User: The surface this minibinder covers is mostly a face of beta strands, with loops at its edges. It belongs to a PEP-CTERM putative exosortase interaction domain protein from Oxalobacteraceae.

Target: MQLKPLLLAAMLVASGSAFADNYTPPTIEMEGSSPLYTVASFGTFHMAGLFTDTYNFIYRGGEPGFAGVVFHSHLNNLLEHSPINFTSASMNGTPIPIRNRELTSDAYLTGVPTDGLVTLIIHGYTTSDHGSYSGALSVVTGVPEPATYGMMLGGLALLGGLAWRRRTV

Starting binder: SEELRKKIEELAKIVNKFVEENIMDGDITEDELLKKLAELGEEIKEKFNDPNVDLVALYWFGFAYQAFLGRN

The predicted pose of the binder on its target:
């Protein structure tokens, strides 16, 4: 059995049992290079209707830092015309700018303070049978000391890789 | 340090405004985005004169590019 179908089936069963479409997973442990940079991906799907999703993220060390988030909903397939509409969202109480468009709904915010816990709350609705969204959340901690030049080079390599993708396409 | 934290808070305002104006509300092409990010990187370098701020900016530019890809 493929992992994706099993995970999807488990989510559908849990949703039916709760009578609510709200998604509140267990706390997510972020991954990445400690102490500087951690990241997690997140996302879910919804049946038609209103929802409120709550995500809690913790990161190794728990040092003070700054969180950033990006998430999107796209038109799911050829027969569906609307992405999820996000009505509001917040990260540690700071409102997240949202744009709901014909083909995509998008959100982005960075620089939100955190002391070890990030709580992301997303309110929205969908009119389609299966609306979904996904995103990534990061925390930058222990803003670099001189010993972090390797991470600086890593960041430059990432940007170079993005530029390379353009040139090879 | 508190001075660096204040710089990072100011950086966040600059980057969030850039993303809102150019990616969320604009019709920027990928070529234009990469050019504007390079220019913004130089402006940040001149404004803060701090390699730690430059590194954080690079990470947040990566998220900005993700926002561009998700929108398009």
């Amino acid at each position: 059995m493929q992992l994706k179908p099993l995970l999807l089936a488990a989510m559908l069963v849990a949703s039916g049992s709760a009578f609510a479409d709200n998604y509140t997973p267990p706390t997510i442990e972020m991954e990445g290079s400690s102490p500087l940079y951690t990241v997690a991906s997140f996302g879910t799907f919804h049946m038609a209707g209103l929802f409120t999703d709550t995500y809690n993220f913790i990161y190794r060390g728990g040092e003070p830092g700054f969180a950033g988030v990006v998430f999107h909903s796209h038109l799911n397939n050829l027969l569906e015309h609307s992405p999820i509409n996000f009505t509001s969202a917040s990260m540690n109480g700071t409102p997240i700018p949202i744009r709901n468009r014909e083909l995509t709904s998008d959100a982005y915010l960075t620089g939100v303070p955190t002391d070890g816990l990030v709580t992301l709350i997303i309110h929205g609705y969908t009119t389609s049978d299966h609306g979904s969204y996904s995103g990534a959340l990061s925390v930058v901690t222990g803003v670099p000391e001189p010993a972090t030049y390797g991470m600086m080079l890593g960041g430059l390599a990432l940007l170079g890789g993005l530029a390379w993708r353009r040139r090879t396409v | 340090s508190e001075e660096l934290r204040k710089k990072i808070e100011e950086l966040a305002k600059i980057v969030n405004k850039f993303v809102e104006e150019n990616i969320m509300d604009g019709d920027i092409t990928e070529d234009e985005l990469l050019k504007k990010l390079a220019e913004l990187g130089e402006e940040i370098k001149e404004k803060f004169n701090d390699p730690n701020v430059d590194l954080v900016a690079l990470y947040w530019f990566g998220f900005a590019y993700q926002a561009f890809l998700g929108r398009n």

How do they meet?

Reply: The binder's first and third helices lie against the target, covering aromatic Phe66 and Tyr108, a patch from Gly68 to Val70, and positively charged Arg99 and Arg101. Every structure and outcome here is computed, with nothing measured. Each design is compared with the baseline, meaning the best design so far.

User: What does Gln66→Met do in the third helix?

Reply: It is predicted to be tolerated, and the baseline stays. The binder's glutamine only grazes target Val70 and His72, while methionine settles against Val70. That nonpolar pairing is chemically reasonable but brings no clear benefit.

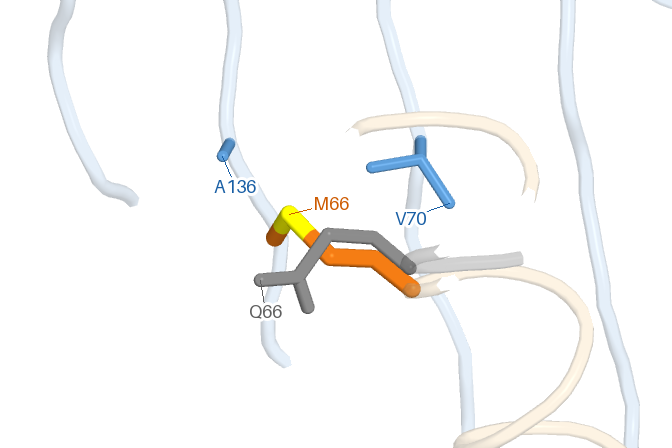
Gln66→Met, with the old side chain gray, the new one orange, and target Val70 and Ala136 blue. These views use one predicted model apiece and draw its polar contacts as dashes; the discussion ignores those that don't recur across predictions.

User: And Glu30→Trp, in the second helix?

Reply: Predicted affinity is lower. The glutamate has no stable partner on the target, and tryptophan merely brushes target Arg167. Elsewhere, binder Glu20 loses its salt bridge to target Arg99, and binder Asn16 gains a hydrogen bond to target Thr110 as binder Trp60 loses one. The cost may therefore be indirect.

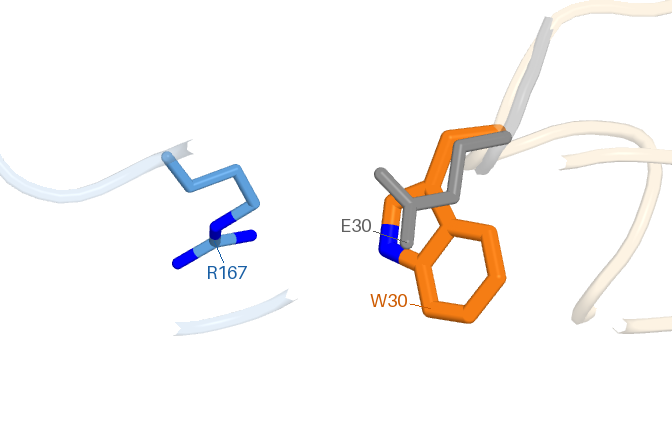
Glu30→Trp and target Arg167, with the old binder laid onto the new pose.

User: What about Asp25→Met?

Reply: This mutation is predicted to be damaging. The aspartate, at the end of the first helix, forms a salt bridge with target Arg99, which methionine hardly reaches. Removing a negative charge beside that arginine is the likely cost.

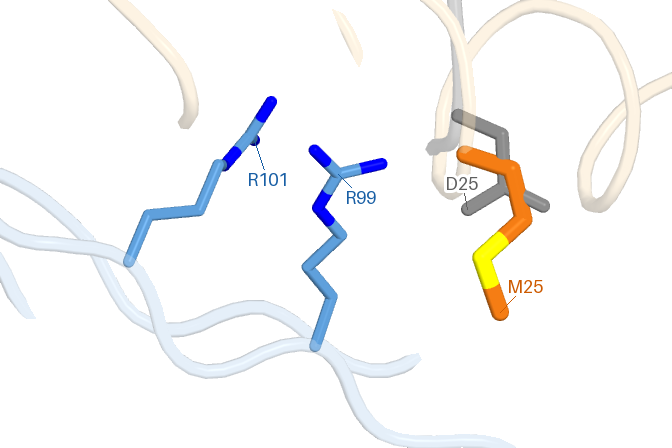
Asp25→Met beside target Arg99 and Arg101.

User: How does Asn52→Val fare?

Reply: Predicted affinity is about the same. Early in the third helix, the asparagine rests against target Val143, whereas valine only skims target Pro144. Binder Phe63 and Ala64 pick up contact with target Tyr108, but with no net gain the asparagine stays.

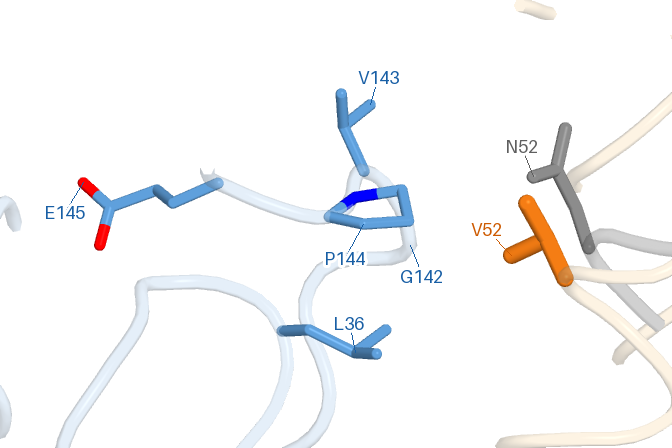
Asn52→Val with target Leu36, Val143 and Pro144.

User: Suppose a design combines Ile8→Val/Glu20→Ser.

Reply: The pair lowers predicted affinity. Both sit in the first helix. Valine keeps isoleucine's contact with target Phe66, but short, neutral serine cannot reproduce glutamate's salt bridge to target Arg99. That loss is a plausible cause, although this design does not separate the two mutations.

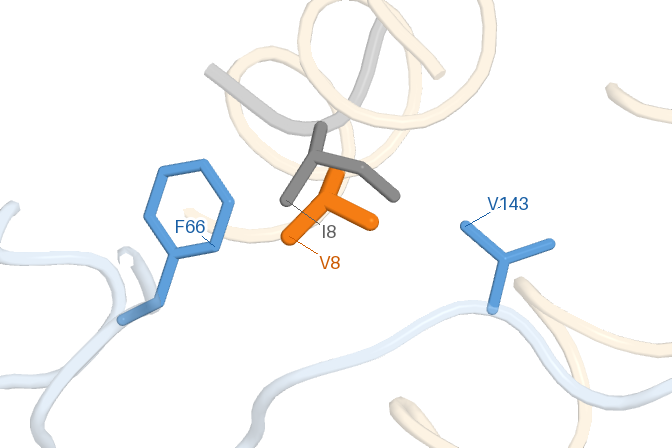
Ile8→Val near target Phe66 and Val143.

User: What happens with Ile8→Met alone?

Reply: It leaves predicted affinity essentially unchanged, so isoleucine remains. Either side chain lies against target Phe66. Binder Tyr59 gains a hydrogen bond to target Ser138, while binder Leu4 loses touch with target Val143. Position 8 appears to accept more than one hydrophobic shape.

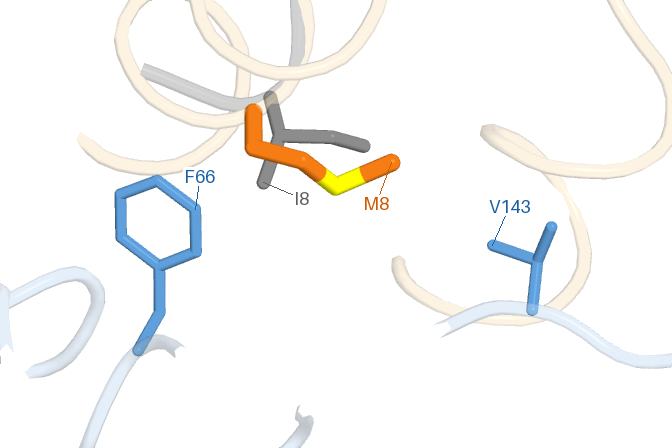
Ile8→Met near target Phe66 and Val143.

User: And Leu55→Ser, in the third helix?

Reply: Serine is predicted to be tolerated, though it is not carried forward. Leucine nestles against target Pro144 and Met152, and serine gives those up for a glancing contact with target Tyr37. Either that packing contributes little, or new contacts elsewhere, such as binder Tyr59 with target Ser138, compensate.

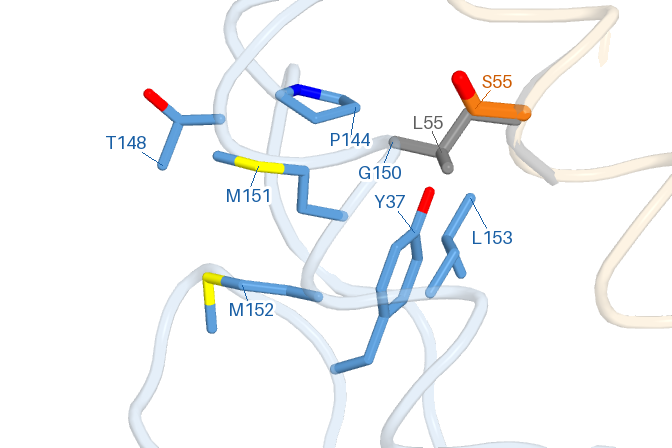
Leu55→Ser with target Tyr37, Pro144 and Met152.

User: What comes of Trp60→Tyr/Gly70→Tyr?

Reply: Predicted affinity is far lower. In the middle of the third helix, tryptophan covers target Thr110 and Gly111 and hydrogen bonds to Thr110. Tyrosine still touches Thr110 but loses that bond and the Gly111 contact. Near the helix's end, replacing glycine trades a backbone hydrogen bond to target His74 for packing against target Val70 and His72. Binder Glu20 also loses its salt bridge. From this design alone, either mutation could be responsible.

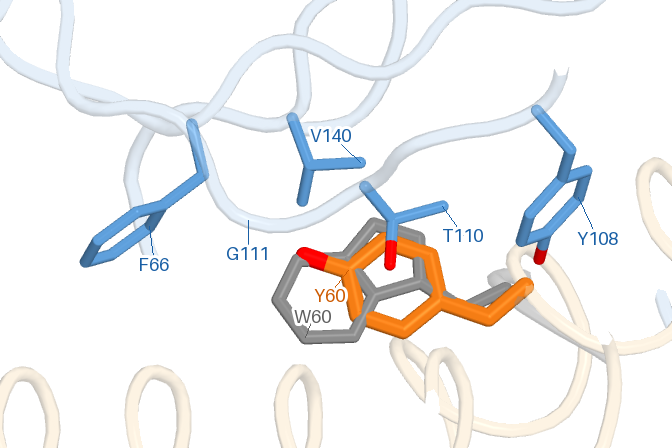
Trp60→Tyr with target Tyr108, Thr110 and Gly111.

User: How about Arg5→Lys?

Reply: Predicted affinity holds level, and the starting design is still the baseline. Near the start of the first helix, both side chains lean on target Phe66. Each has a long carbon chain ending in a positive charge, which probably makes them interchangeable here.

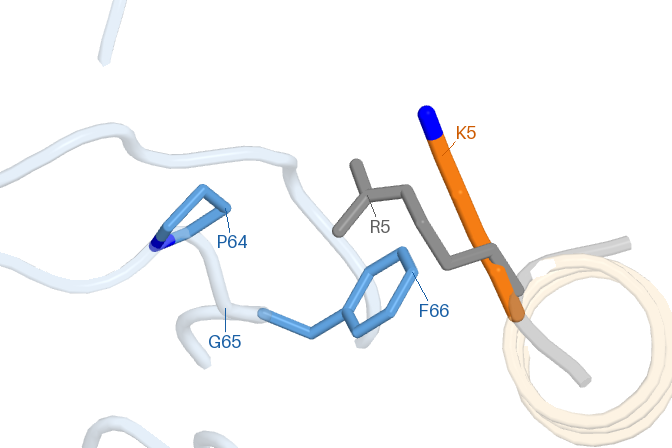
Arg5→Lys beside target Pro64, Gly65 and Phe66.

User: What does Ala67→Arg do?

Reply: It is predicted to be severely damaging. This third-helix alanine sits against target Tyr108. With arginine, the binder cannot be placed reliably, so its new contacts are unknown. One reasonable inference is that a long, charged side chain does not fit a space that suits a methyl group.

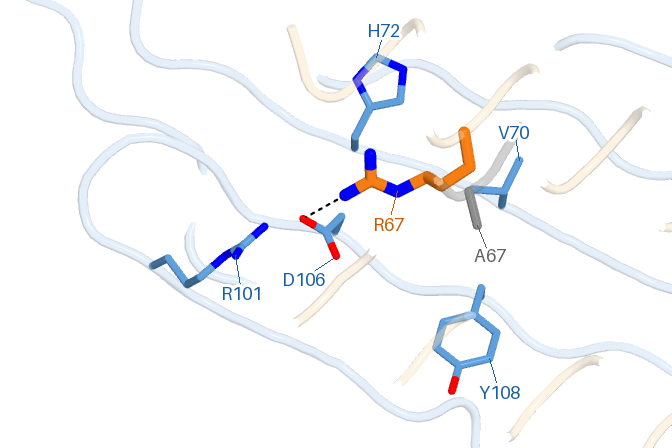
Ala67→Arg with target Val70, His72, Asp106 and Tyr108.

User: And Glu20→Lys/Arg71→Lys?

Reply: Together they give much lower predicted affinity. Reversing the charge at binder position 20 removes the salt bridge to target Arg99 and leaves no lasting contact. At the end of the third helix, Lys71 stays near the like charge of target Arg101, as arginine does, and adds backbone hydrogen bonds to target Thr104 and Asp106. Binder Asp27 gains a salt bridge to Arg101, but these additions do not rescue the design. The charge reversal is the likelier culprit, though it is not isolated.

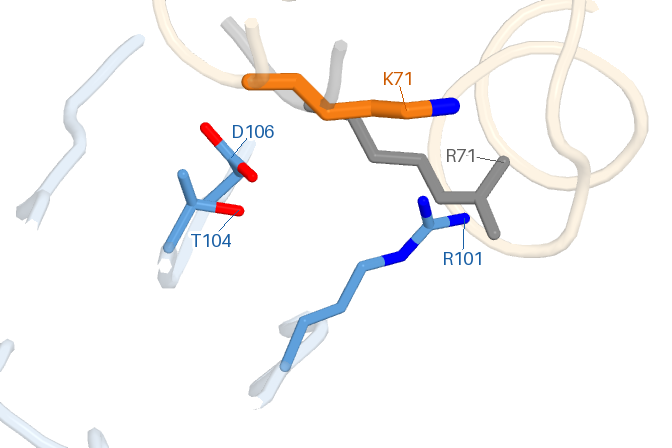
Arg71→Lys with target Arg101, Thr104 and Asp106.

User: What about Phe63→Met?

Reply: Predicted affinity is higher, and this design becomes the baseline. From the third helix, phenylalanine spans target Gly68, Val69 and Val70 as well as Ala136 through Ser138. Methionine keeps only the first stretch, so the contacts alone do not explain the gain. A flexible side chain may fit this strand surface with less strain than a rigid ring.

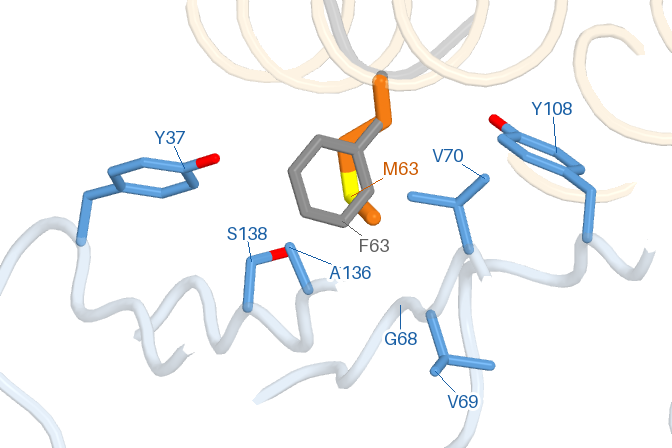
Phe63→Met with target Gly68, Val69, Val70, Ala136 and Ser138.

User: With Met63 in place, how does Glu20→Met/Leu55→Pro fare?

Reply: The combination is predicted to be highly damaging. Methionine at position 20 meets target Pro97 instead of pairing with Arg99. Binder Leu55, which in this baseline touches target Leu36 and Tyr149, gives way to a proline against target Met152. The whole binder shifts, and its Asn52 loses a hydrogen bond to Tyr149. Proline lacks the backbone hydrogen that helices rely on and may distort the third helix, but that effect cannot be separated from the lost salt bridge.

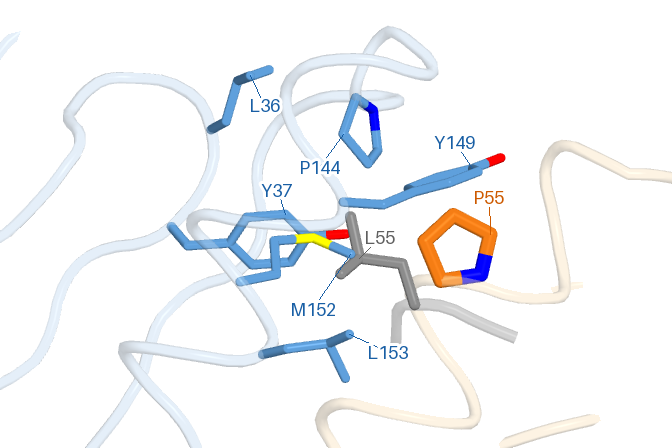
Leu55→Pro with target Leu36, Tyr149 and Met152.

User: What happens with Trp60→Phe?

Reply: Phenylalanine is predicted to be tolerated, with the baseline keeping tryptophan. The smaller ring still covers target Thr110 and Gly111, although it gives up the hydrogen bond to Thr110 and the contact with target Phe66. Those two interactions therefore seem dispensable.

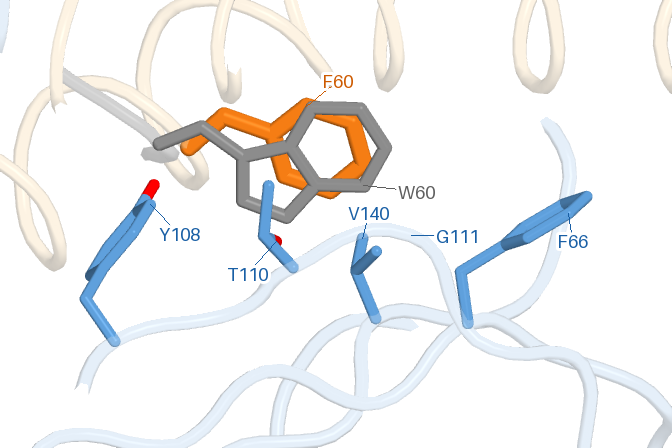
Trp60→Phe with target Phe66, Thr110 and Gly111.

User: And Trp60→Tyr by itself?

Reply: Here predicted affinity is far lower. Tyrosine touches target Thr110 and makes a backbone hydrogen bond to target Tyr108, but loses tryptophan's hydrogen bond to Thr110 and its contacts with target Phe66 and Gly111. Binder Asn52 also loses its bond to target Tyr149. Since phenylalanine keeps the Gly111 contact and differs only by a hydroxyl, that polar group is probably hard to accommodate and may displace the ring. This mutation could also account for much of the earlier Trp60→Tyr/Gly70→Tyr result.

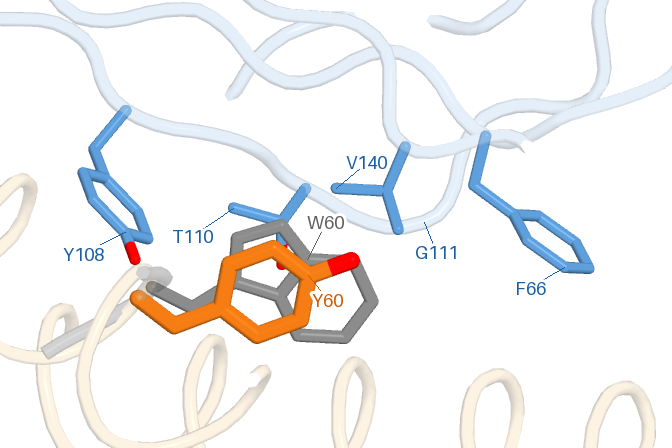
Trp60→Tyr with target Phe66, Tyr108, Thr110 and Gly111.

User: What comes of Glu9→Leu/Met24→Leu?

Reply: This first-helix pair is predicted to be advantageous, and both mutations join the baseline. Leu9 lies against target Phe66 as glutamate does, plausibly offering the ring a better, nonpolar partner. Leu24 keeps methionine's contact with target Asp106 and its backbone hydrogen bond to target Arg101, while exchanging target Arg99 and Ala107 for Pro97. Nearby, binder Glu20 now also packs against Arg99, and binder Asp25 adds a backbone hydrogen bond to Arg101. Neither mutation can be credited alone.

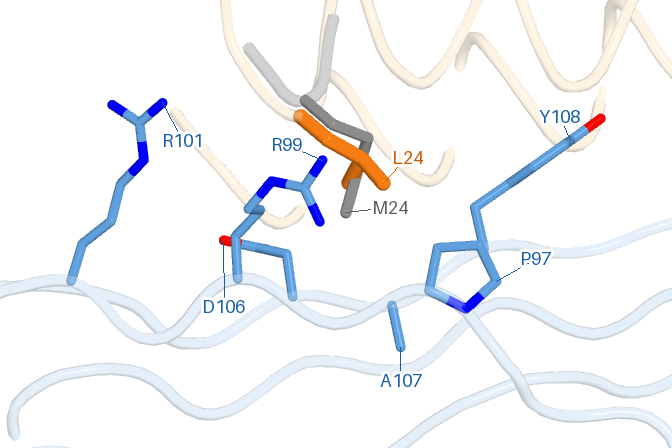
Met24→Leu with target Pro97, Arg99, Arg101 and Asp106.

User: Which design is best overall?

Reply: The one carrying Glu9→Leu/Met24→Leu/Phe63→Met. Its predicted affinity is far higher than the starting binder's, and its interface is modelled with confidence.

Final binder: SEELRKKILELAKIVNKFVEENILDGDITEDELLKKLAELGEEIKEKFNDPNVDLVALYWFGMAYQAFLGRN

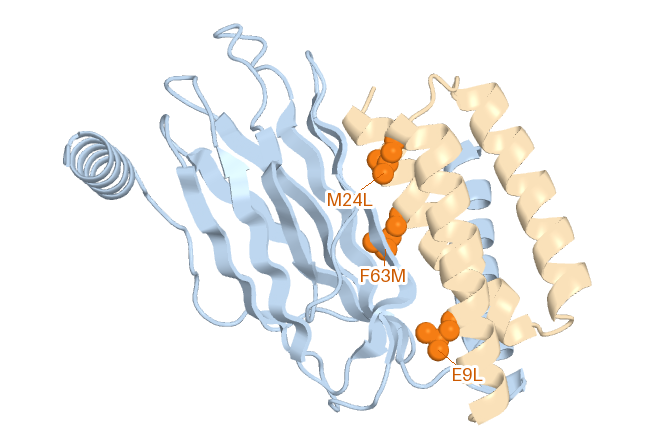
The final complex, with the target pale blue, the binder pale orange, and side chains that differ from the start as orange spheres.

User: So what does this target want from a binder?

Reply: The predictions favor nonpolar packing across the strands, with acidic residues at the arginine edge. On the binder's first helix, that means hydrophobic side chains at 8 and 9 against target Phe66, and leucine at 24 near target Pro97, with the two leucines supported only as a pair. Binder Glu20 and Asp25 both pair with target Arg99. The evidence for Asp25 is direct, while Glu20 changes only alongside other mutations, always with lower predicted affinity.

On the third helix, the predictions favor tryptophan or phenylalanine at 60 over target Thr110 and Gly111, methionine at 63 against target Gly68 through Val70, and a small alanine at 67. Binder positions 5, 52, 55 and 66 show some latitude. The things to avoid are tyrosine at 60, arginine at 67, tryptophan at 30, loss of the acids facing target Arg99 and, less certainly, proline at 55.